Residue replacements in an antibody Fv against a LexA family regulator

The target is a LexA family transcriptional regulator from Chitinophagaceae, or possibly one domain of it: MDARDYFSPAGNEDRALPASLEAVDESTMGIDLNEQLIRNKAATFFMRVNSDAMSGAGIQEGDVVIVDRSLPPSSGKVVIASVNGELLIRRLEKQGTHGARLVPASKLAPIALDHFSEKMIWGVVTYVIHHV

The starting Fv, with its heavy chain (HC) and light chain (LC) each numbered sequentially, is: VH: DVQLQESGPSLVKPSQTLSLTCSVTGDTRLYVIWSWIRKFPGNRLEYMGYVIGEGLTDYNPSLKSRISITRDTSKNQYYLDLNSVTTEDTATYYCANDNDLYWGQGTLVTVSA VL: DIVLTQSPATLSVTPGNSVSLSCRASQSVDDNLHWYQQKSHESPRLLIKFANELDSGIPSRFSGSGSGTDFTLSINSVETEDFGMYFCQQTLRIIDTFGGGTKLEIK

Backbone model:
Amino acid sequence: MDARDYFSPAGNEDRALPASLEAVDESTMGIDLNEQLIRNKAATFFMRVNSDAMSGAGIQEGDVVIVDRSLPPSSGKVVIASVNGELLIRRLEKQGTHGARLVPASKLAPIALDHFSEKMIWGVVTYVIHHV
Amino acid sequence: DVQLQESGPSLVKPSQTLSLTCSVTGDTRLYVIWSWIRKFPGNRLEYMGYVIGEGLTDYNPSLKSRISITRDTSKNQYYLDLNSVTTEDTATYYCANDNDLYWGQGTLVTVSA
Amino acid sequence: DIVLTQSPATLSVTPGNSVSLSCRASQSVDDNLHWYQQKSHESPRLLIKFANELDSGIPSRFSGSGSGTDFTLSINSVETEDFGMYFCQQTLRIIDTFGGGTKLEIK
Repeated sequence: MDARDYFSPAGNEDRALPASLEAVDESTMGIDLNEQLIRNKAATFFMRVNSDAMSGAGIQEGDVVIVDRSLPPSSGKVVIASVNGELLIRRLEKQGTHGARLVPASKLAPIALDHFSEKMIWGVVTYVIHHV
Repeated sequence: DVQLQESGPSLVKPSQTLSLTCSVTGDTRLYVIWSWIRKFPGNRLEYMGYVIGEGLTDYNPSLKSRISITRDTSKNQYYLDLNSVTTEDTATYYCANDNDLYWGQGTLVTVSA
Repeated sequence: DIVLTQSPATLSVTPGNSVSLSCRASQSVDDNLHWYQQKSHESPRLLIKFANELDSGIPSRFSGSGSGTDFTLSINSVETEDFGMYFCQQTLRIIDTFGGGTKLEIK
């Protein structure tokens, strides 16, 4: 967003414009992304997204996701799942005691998991790295 | 029809690396869960670990860092390497498909001096 | 680890009679419990998947029941080819575990 959207040219009337950006604290200017984003290095993996299935959740084809294999796959998490010989990125939705669904953020249909097993979930997505 | 066939040496000396191959025919899916399972004398079974795709793995903690499972997608084969073996690693080794719960024929590996 | 405890360890039966084999899990495995038969020098043969689903080609005298922690394999009117080892497997967790087995033998 252009900075000019933030000052009224017609008025210049000392009106406060809403802040759209704030500086990160100067104490963090030398940010180490490994330190900031990775809690368990041995269990953390970077994967490239080859699908637009999660585009409505801000995960685009070509993005890199950070996957933590030490996190339990709970309902509502975005996960990397192996289903019928395919590797998918979806939101996990648990249904009752036995069922689960893999829910996209797109026009694709959810996938029902009749016999949910933790083995189906390779890891939990924690961050998306998106090149603008 | 899908077939899993184990191959490799039947005898390995202590402290060496046990290396086995699983050859897969009839299943071309890229992200199937391919596993190794072993049966000890006395019929105890142990799940060793798996590989998905071109290298996504998980291993039984009981094998610590001695185990490696790898895959060659161009040959449709996957491999077991078990380092620093002892006589307690004597077992029948099976490759398996975790998605459909089917097993290979098994290969007996004896570890002895 | 989820421990699967099978009982009895050995079950002697006269052909024609019916038997039940038990597998108990140390914590719930939902329906991710499978039953195999293994005869000497053979690969395991899948009988029942997901607690109660008969695998293709398995005779209907085999059936499975249970969920959670308590599971049963039933063989109605045991035949001579049914003698051998039977074991259960859980696949709920990342690392599968197996029961110690029940040997079914002729009385």

Every structure and every effect on binding here is a computed prediction, a presumably reasonable guess rather than a measurement.

The first trial, HC V32S/T57Q with LC I94T, ranks better than the starting design and becomes the incumbent. In CDR-H2, HC T57 makes a backbone hydrogen bond to target R69, whereas the glutamine only brushes target R69 and W122. HC position 32 stays at the fringe of target G85, and LC position 94 at the fringe of target E118 and K119. Both become more polar, which may suit the edge of an interface, but the contacts do not explain the gain.

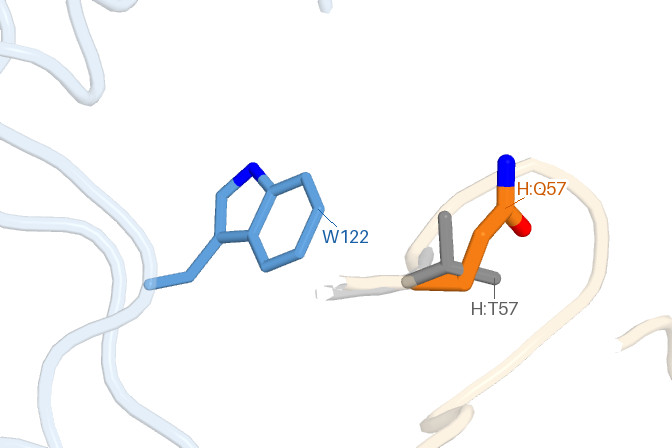
HC T57Q near target W122, with the old side chain gray, the new one orange and the target blue. Only one of the repeated predictions is pictured each time, with dashes for its possible hydrogen bonds; the text follows the consensus of the predictions, so the two can differ.

With HC I33F/L56M and LC T91D, predicted binding is stronger, and all three replacements enter the incumbent. In CDR-H1, HC I33 packs against target K119, and the broader phenylalanine also reaches target S82. HC L56 rests on target W122, while the longer, flexible methionine extends to target M47 and L87 as well. Fuller coverage of this largely hydrophobic strand surface is a plausible cause. LC position 91 keeps its backbone hydrogen bond to target S117, and LC L92 gains one to target K119.

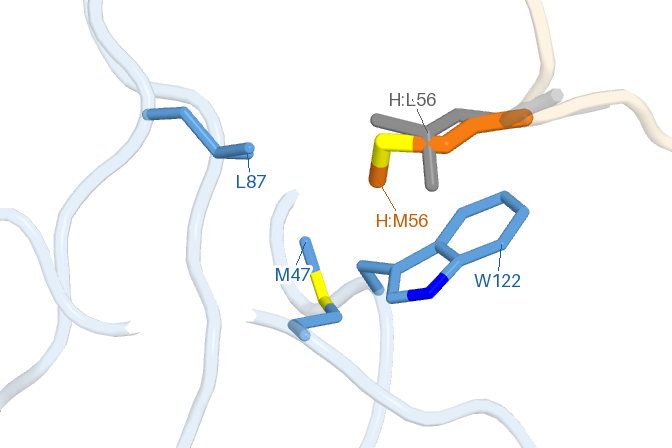
HC L56M beside target M47, L87 and W122.

Next comes HC M56L/Q57T with LC D30G, which ranks lower and is dropped. HC T57 recovers its backbone hydrogen bond to target R69, but the branched leucine at HC 56 gives up target M47 and L87, keeping only W122. In CDR-L1, glycine has no side chain to take over the packing of LC D30 against target H98. The lost packing apparently outweighs the recovered bond.

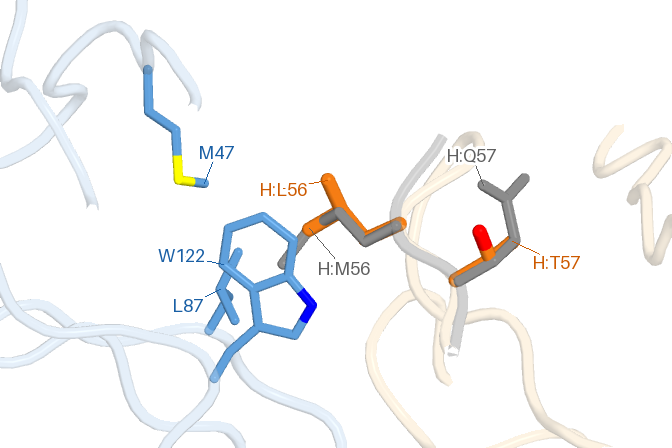
HC M56L/Q57T with target M47, L87 and W122.

HC R29H with LC D30N/N32F is predicted to destabilize the complex, so the incumbent stays. HC position 29 still lies against target G85, and LC position 30 against target H98. The phenylalanine at LC 32 turns glancing contacts with target H115, F116 and S117 into real packing. However, LC L92 loses its backbone hydrogen bonds to target E118 and K119, although it now packs on S117. The rigid ring may be shifting the fit of neighboring CDR-L3.

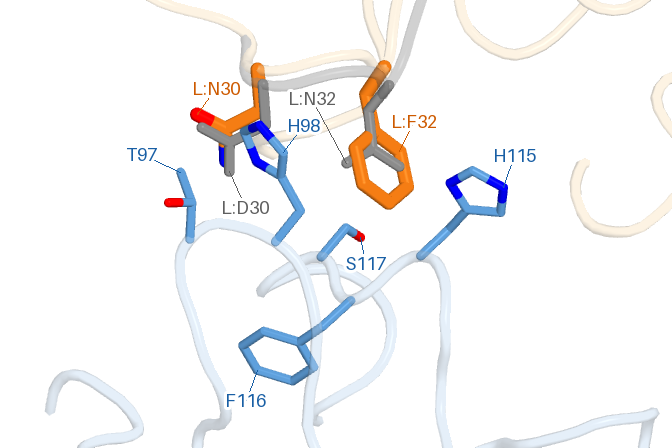
LC N32F/D30N near target T97, H98, H115, F116 and S117.

The combination of HC F33K and LC D31H/F50L ranks far worse and is not kept. Lysine at HC 33 trades aromatic packing on target S82 and K119 for a hydrogen bond to the K119 backbone, and it brings a positive charge close to another. LC H31 packs on target H98 and H115 but lacks the aspartate's hydrogen bond to H115, which LC L50 still touches. LC L92 also loses its backbone bonds to target S117 and K119, so the disturbance spreads beyond the replaced residues.

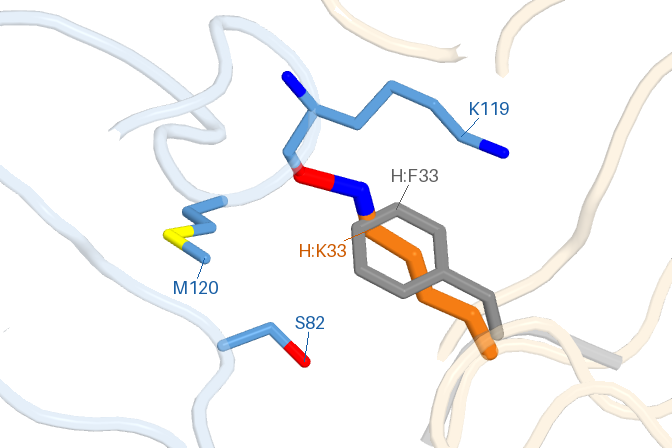
HC F33K beside target S82, K119 and M120.

For LC D30Y/D31S/F50T, predicted binding is much weaker, and the incumbent holds. The tyrosine packs on target T97 and H98 and hydrogen-bonds to the T97 backbone. Yet the short serine at LC 31 has no lasting contact, the threonine at LC 50 offers target H115 no ring, and LC L92 again loses its bonds to target S117 and K119. As in the previous trial, a loosened hold on target H115 may be part of the cost.

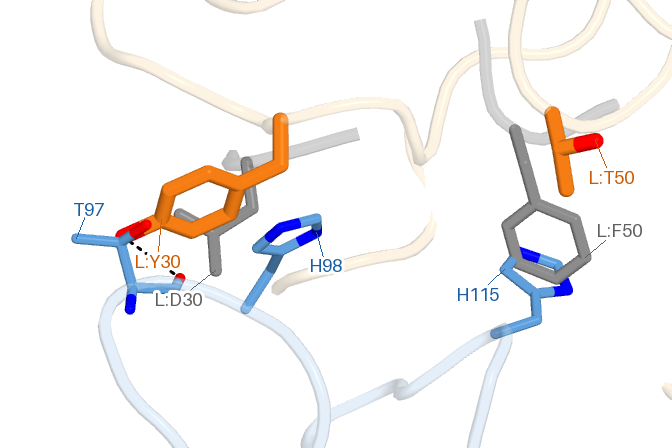
LC D30Y/F50T with target T97, H98 and H115.

HC D58N with LC F50Y is predicted to be harmless, though it brings no gain and is not adopted. The salt bridge from HC D58 to target R69 becomes a neutral hydrogen bond, and HC Y50 loses its own bond to that arginine. Tyrosine at LC 50 preserves aromatic packing on target H115. The charge pairing at target R69 therefore seems negotiable, unless the tyrosine is compensating.

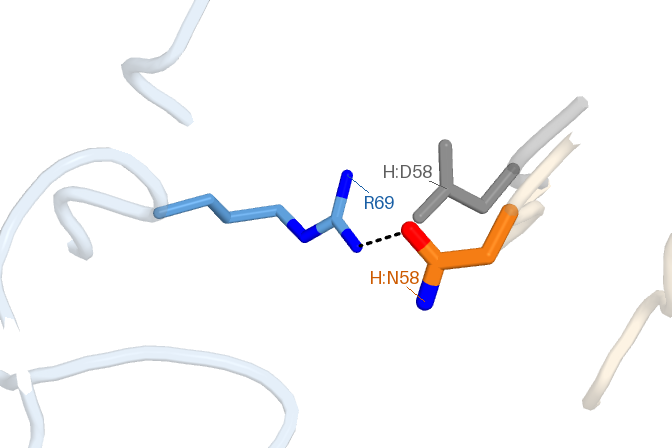
HC D58N facing target R69.

LC D31N/D91N/R93T ranks about level with the incumbent, which remains in place. Asparagine at LC 31 keeps the hydrogen bond to target H115, unlike histidine or serine. LC position 91 still binds target S117 through its backbone, which needs no particular side chain. LC T93 gives up the salt bridge to target E118 but still packs there, and adds a backbone hydrogen bond to target K119. These exchanges, with scattered gains and losses elsewhere, appear to cancel.

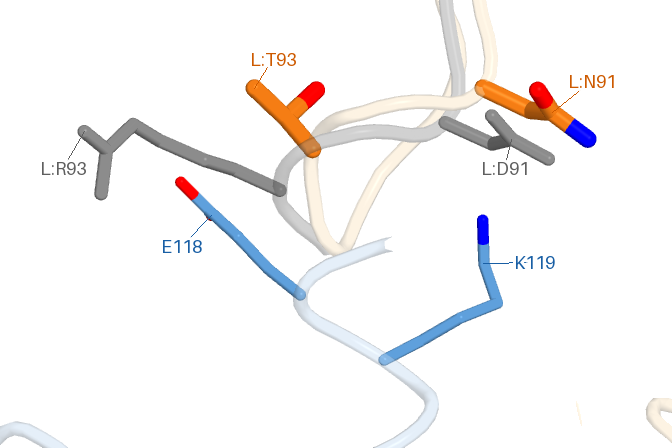
LC R93T/D91N near target E118 and K119.

HC Y31L/S32N/Y50M ranks far lower and is discarded. In the incumbent, HC Y31 packs along target G85, E86 and L87, with backbone hydrogen bonds to S82 and G85. HC Y50 hydrogen-bonds to target R69, which methionine is poorly equipped to do, and HC S32 only grazes target G85. The variant cannot be placed on the target with confidence, so it has no new contacts to interpret. Losing the tyrosines is a likely cause, but no single replacement can be blamed.

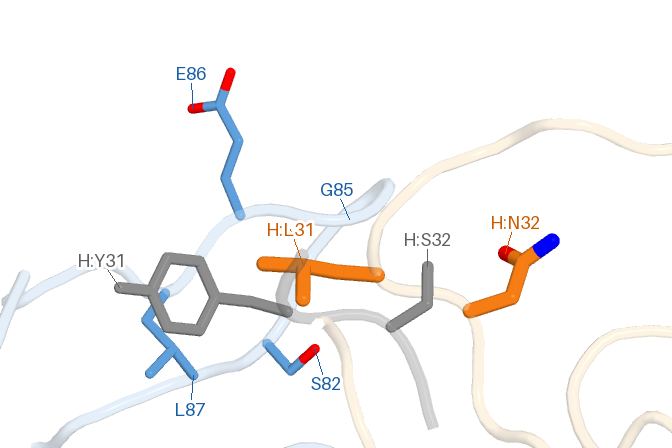
HC Y31L/S32N with target S82, G85, E86 and L87.

The pair HC I52L and LC N32L is predicted to be helpful and gives a new incumbent. HC I52 scarcely reaches target S82 and W122, whereas leucine, branching farther from the backbone, packs on both. LC L32 turns the asparagine's faint contacts into packing on target H115 and S117. LC L92 loses its bond to target K119 but keeps the one to E118, which it lost in the trial containing LC F32. A medium-sized aliphatic side chain may fill this space with less disturbance.

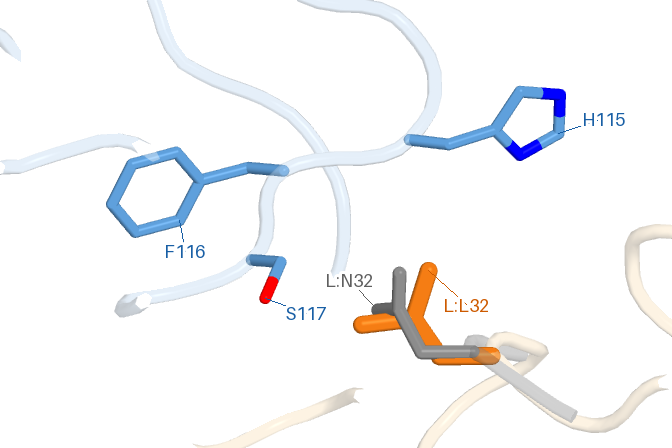
LC N32L beside target H115, F116 and S117.

When HC D98M is combined with LC D31S, the design ranks worse and is set aside. In CDR-H3, HC D98 packs against target K119 and forms a salt bridge with it, while the uncharged methionine hardly contacts it. Framework residue HC Y47 also loses its hydrogen bond to that lysine. LC S31 again fails to bond to target H115. Either loss of polar pairing could account for the decline.

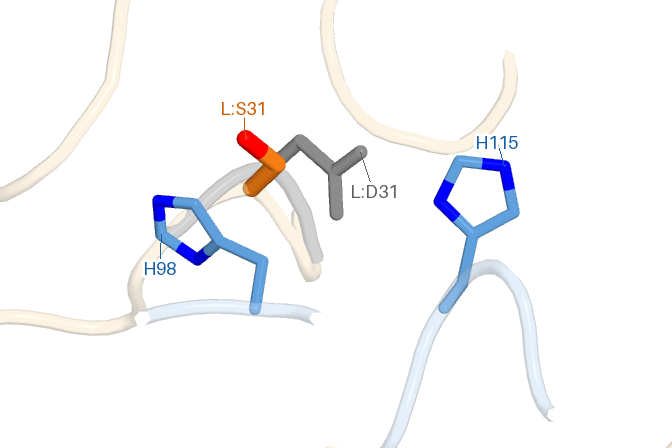
LC D31S near target H98 and H115.

HC L52I with LC D30N leaves the ranking essentially unchanged, and the incumbent is retained. Isoleucine loses the packing on target W122 and only skims S82, while asparagine packs on target H98 as aspartate does. This hints that the earlier gain owed more to LC L32 than to HC L52, although neither was tested alone.

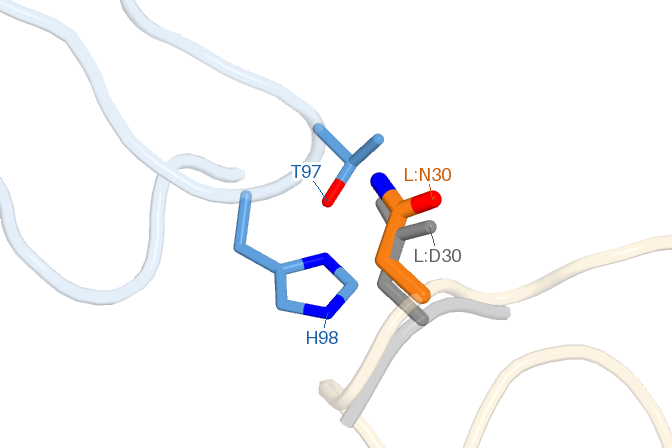
LC D30N beside target T97 and H98.

HC F33I/M56L with LC D30N is predicted to be very harmful and goes no further. HC I33 keeps target K119 but loses S82, and HC L56 retreats from target M47 and L87. The neighbors suffer too: HC L52 stops packing on target S82, and HC Y47 and D98 lose hydrogen bonding and packing, respectively, with target K119. Since LC D30N was just tolerated, the HC replacements are the likelier cause.

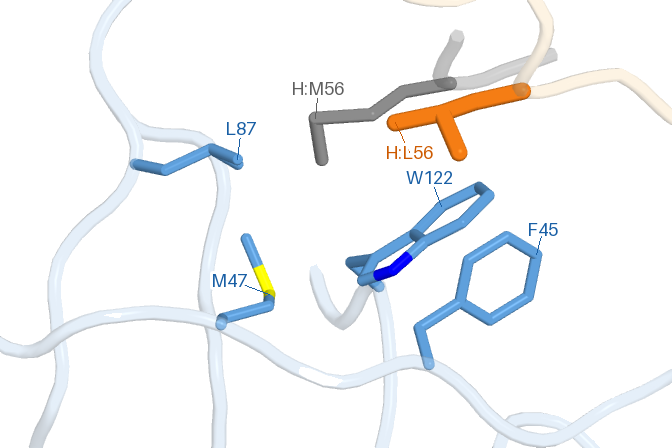
HC M56L with target F45, M47, L87 and W122.

Predicted binding is also far weaker with HC F33V/L52F, which is rejected. The small valine keeps only target K119, while the ring at HC 52 covers target S82, L87 and W122. Meanwhile, HC M56 loses target L87, and HC R29 and Y31 lose their packing and backbone bond, respectively, at target G85. A ring at HC 52 seems to crowd its neighbors rather than substitute for one at HC 33.

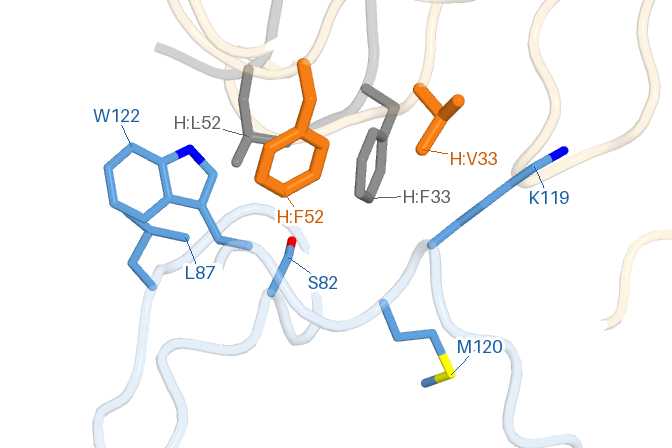
HC L52F/F33V among target S82, L87, K119, M120 and W122.

HC R29N with LC D91E/R93K ranks lower, leaving the incumbent in place. HC N29 still packs on target G85, LC E91 keeps the backbone hydrogen bond to target S117, and LC K93 keeps the salt bridge to target E118. The contacts offer no explanation for the drop.

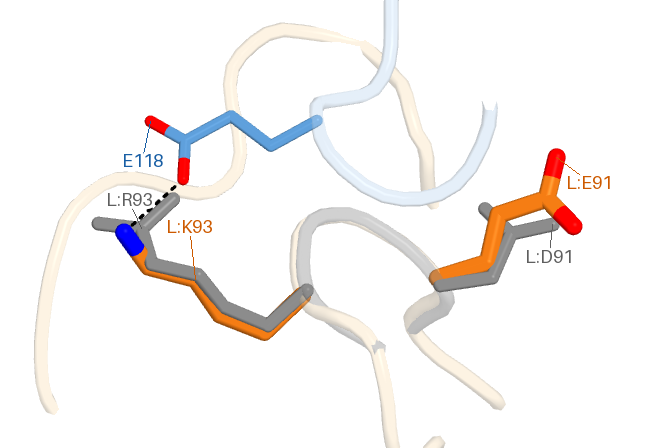
LC R93K/D91E near target E118.

The best design overall carries HC V32S/I33F/I52L/L56M/T57Q and LC N32L/T91D/I94T. It ranks far better than the start and has a confidently predicted interface: VH: DVQLQESGPSLVKPSQTLSLTCSVTGDTRLYSFWSWIRKFPGNRLEYMGYVLGEGMQDYNPSLKSRISITRDTSKNQYYLDLNSVTTEDTATYYCANDNDLYWGQGTLVTVSA VL: DIVLTQSPATLSVTPGNSVSLSCRASQSVDDLLHWYQQKSHESPRLLIKFANELDSGIPSRFSGSGSGTDFTLSINSVETEDFGMYFCQQDLRTIDTFGGGTKLEIK

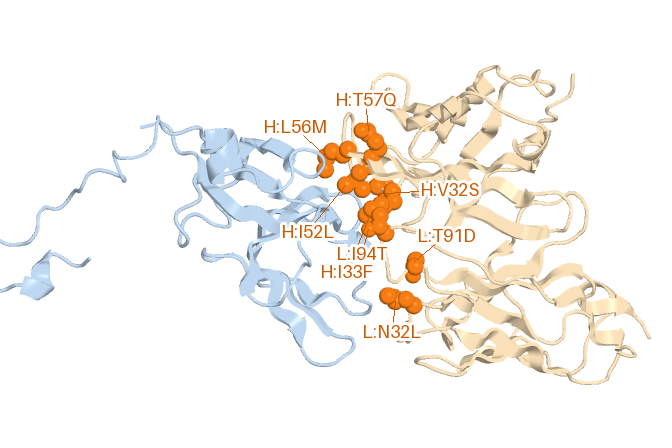
The final complex, with the target pale blue, the binder pale orange and side chains that differ from the start as orange spheres.

Although these replacements were all tested in groups, the predictions favor a consistent pattern. On the target's strands, they favor phenylalanine at HC 33 against S82 and K119, flexible methionine at HC 56 across M47, L87 and W122, and leucine or isoleucine at HC 52. They also favor keeping tyrosine at HC 31, along target G85 to L87, and at HC 50, by target R69. Target K119 is best met by the acidic HC D98 and LC D96, while CDR-L3 holds target S117 and E118 largely through its backbone. Around target H115, the preference is for aspartate or asparagine at LC 31, leucine at LC 32 and an aromatic ring at LC 50, with LC E53 adding a hydrogen bond. The salt bridges from HC D58 and LC R93 look more dispensable. The predictions argue against smaller or positive side chains at HC 33, added rings at HC 52 or LC 32, and any new contact gained at the expense of the hydrogen bond from LC 31 to target H115.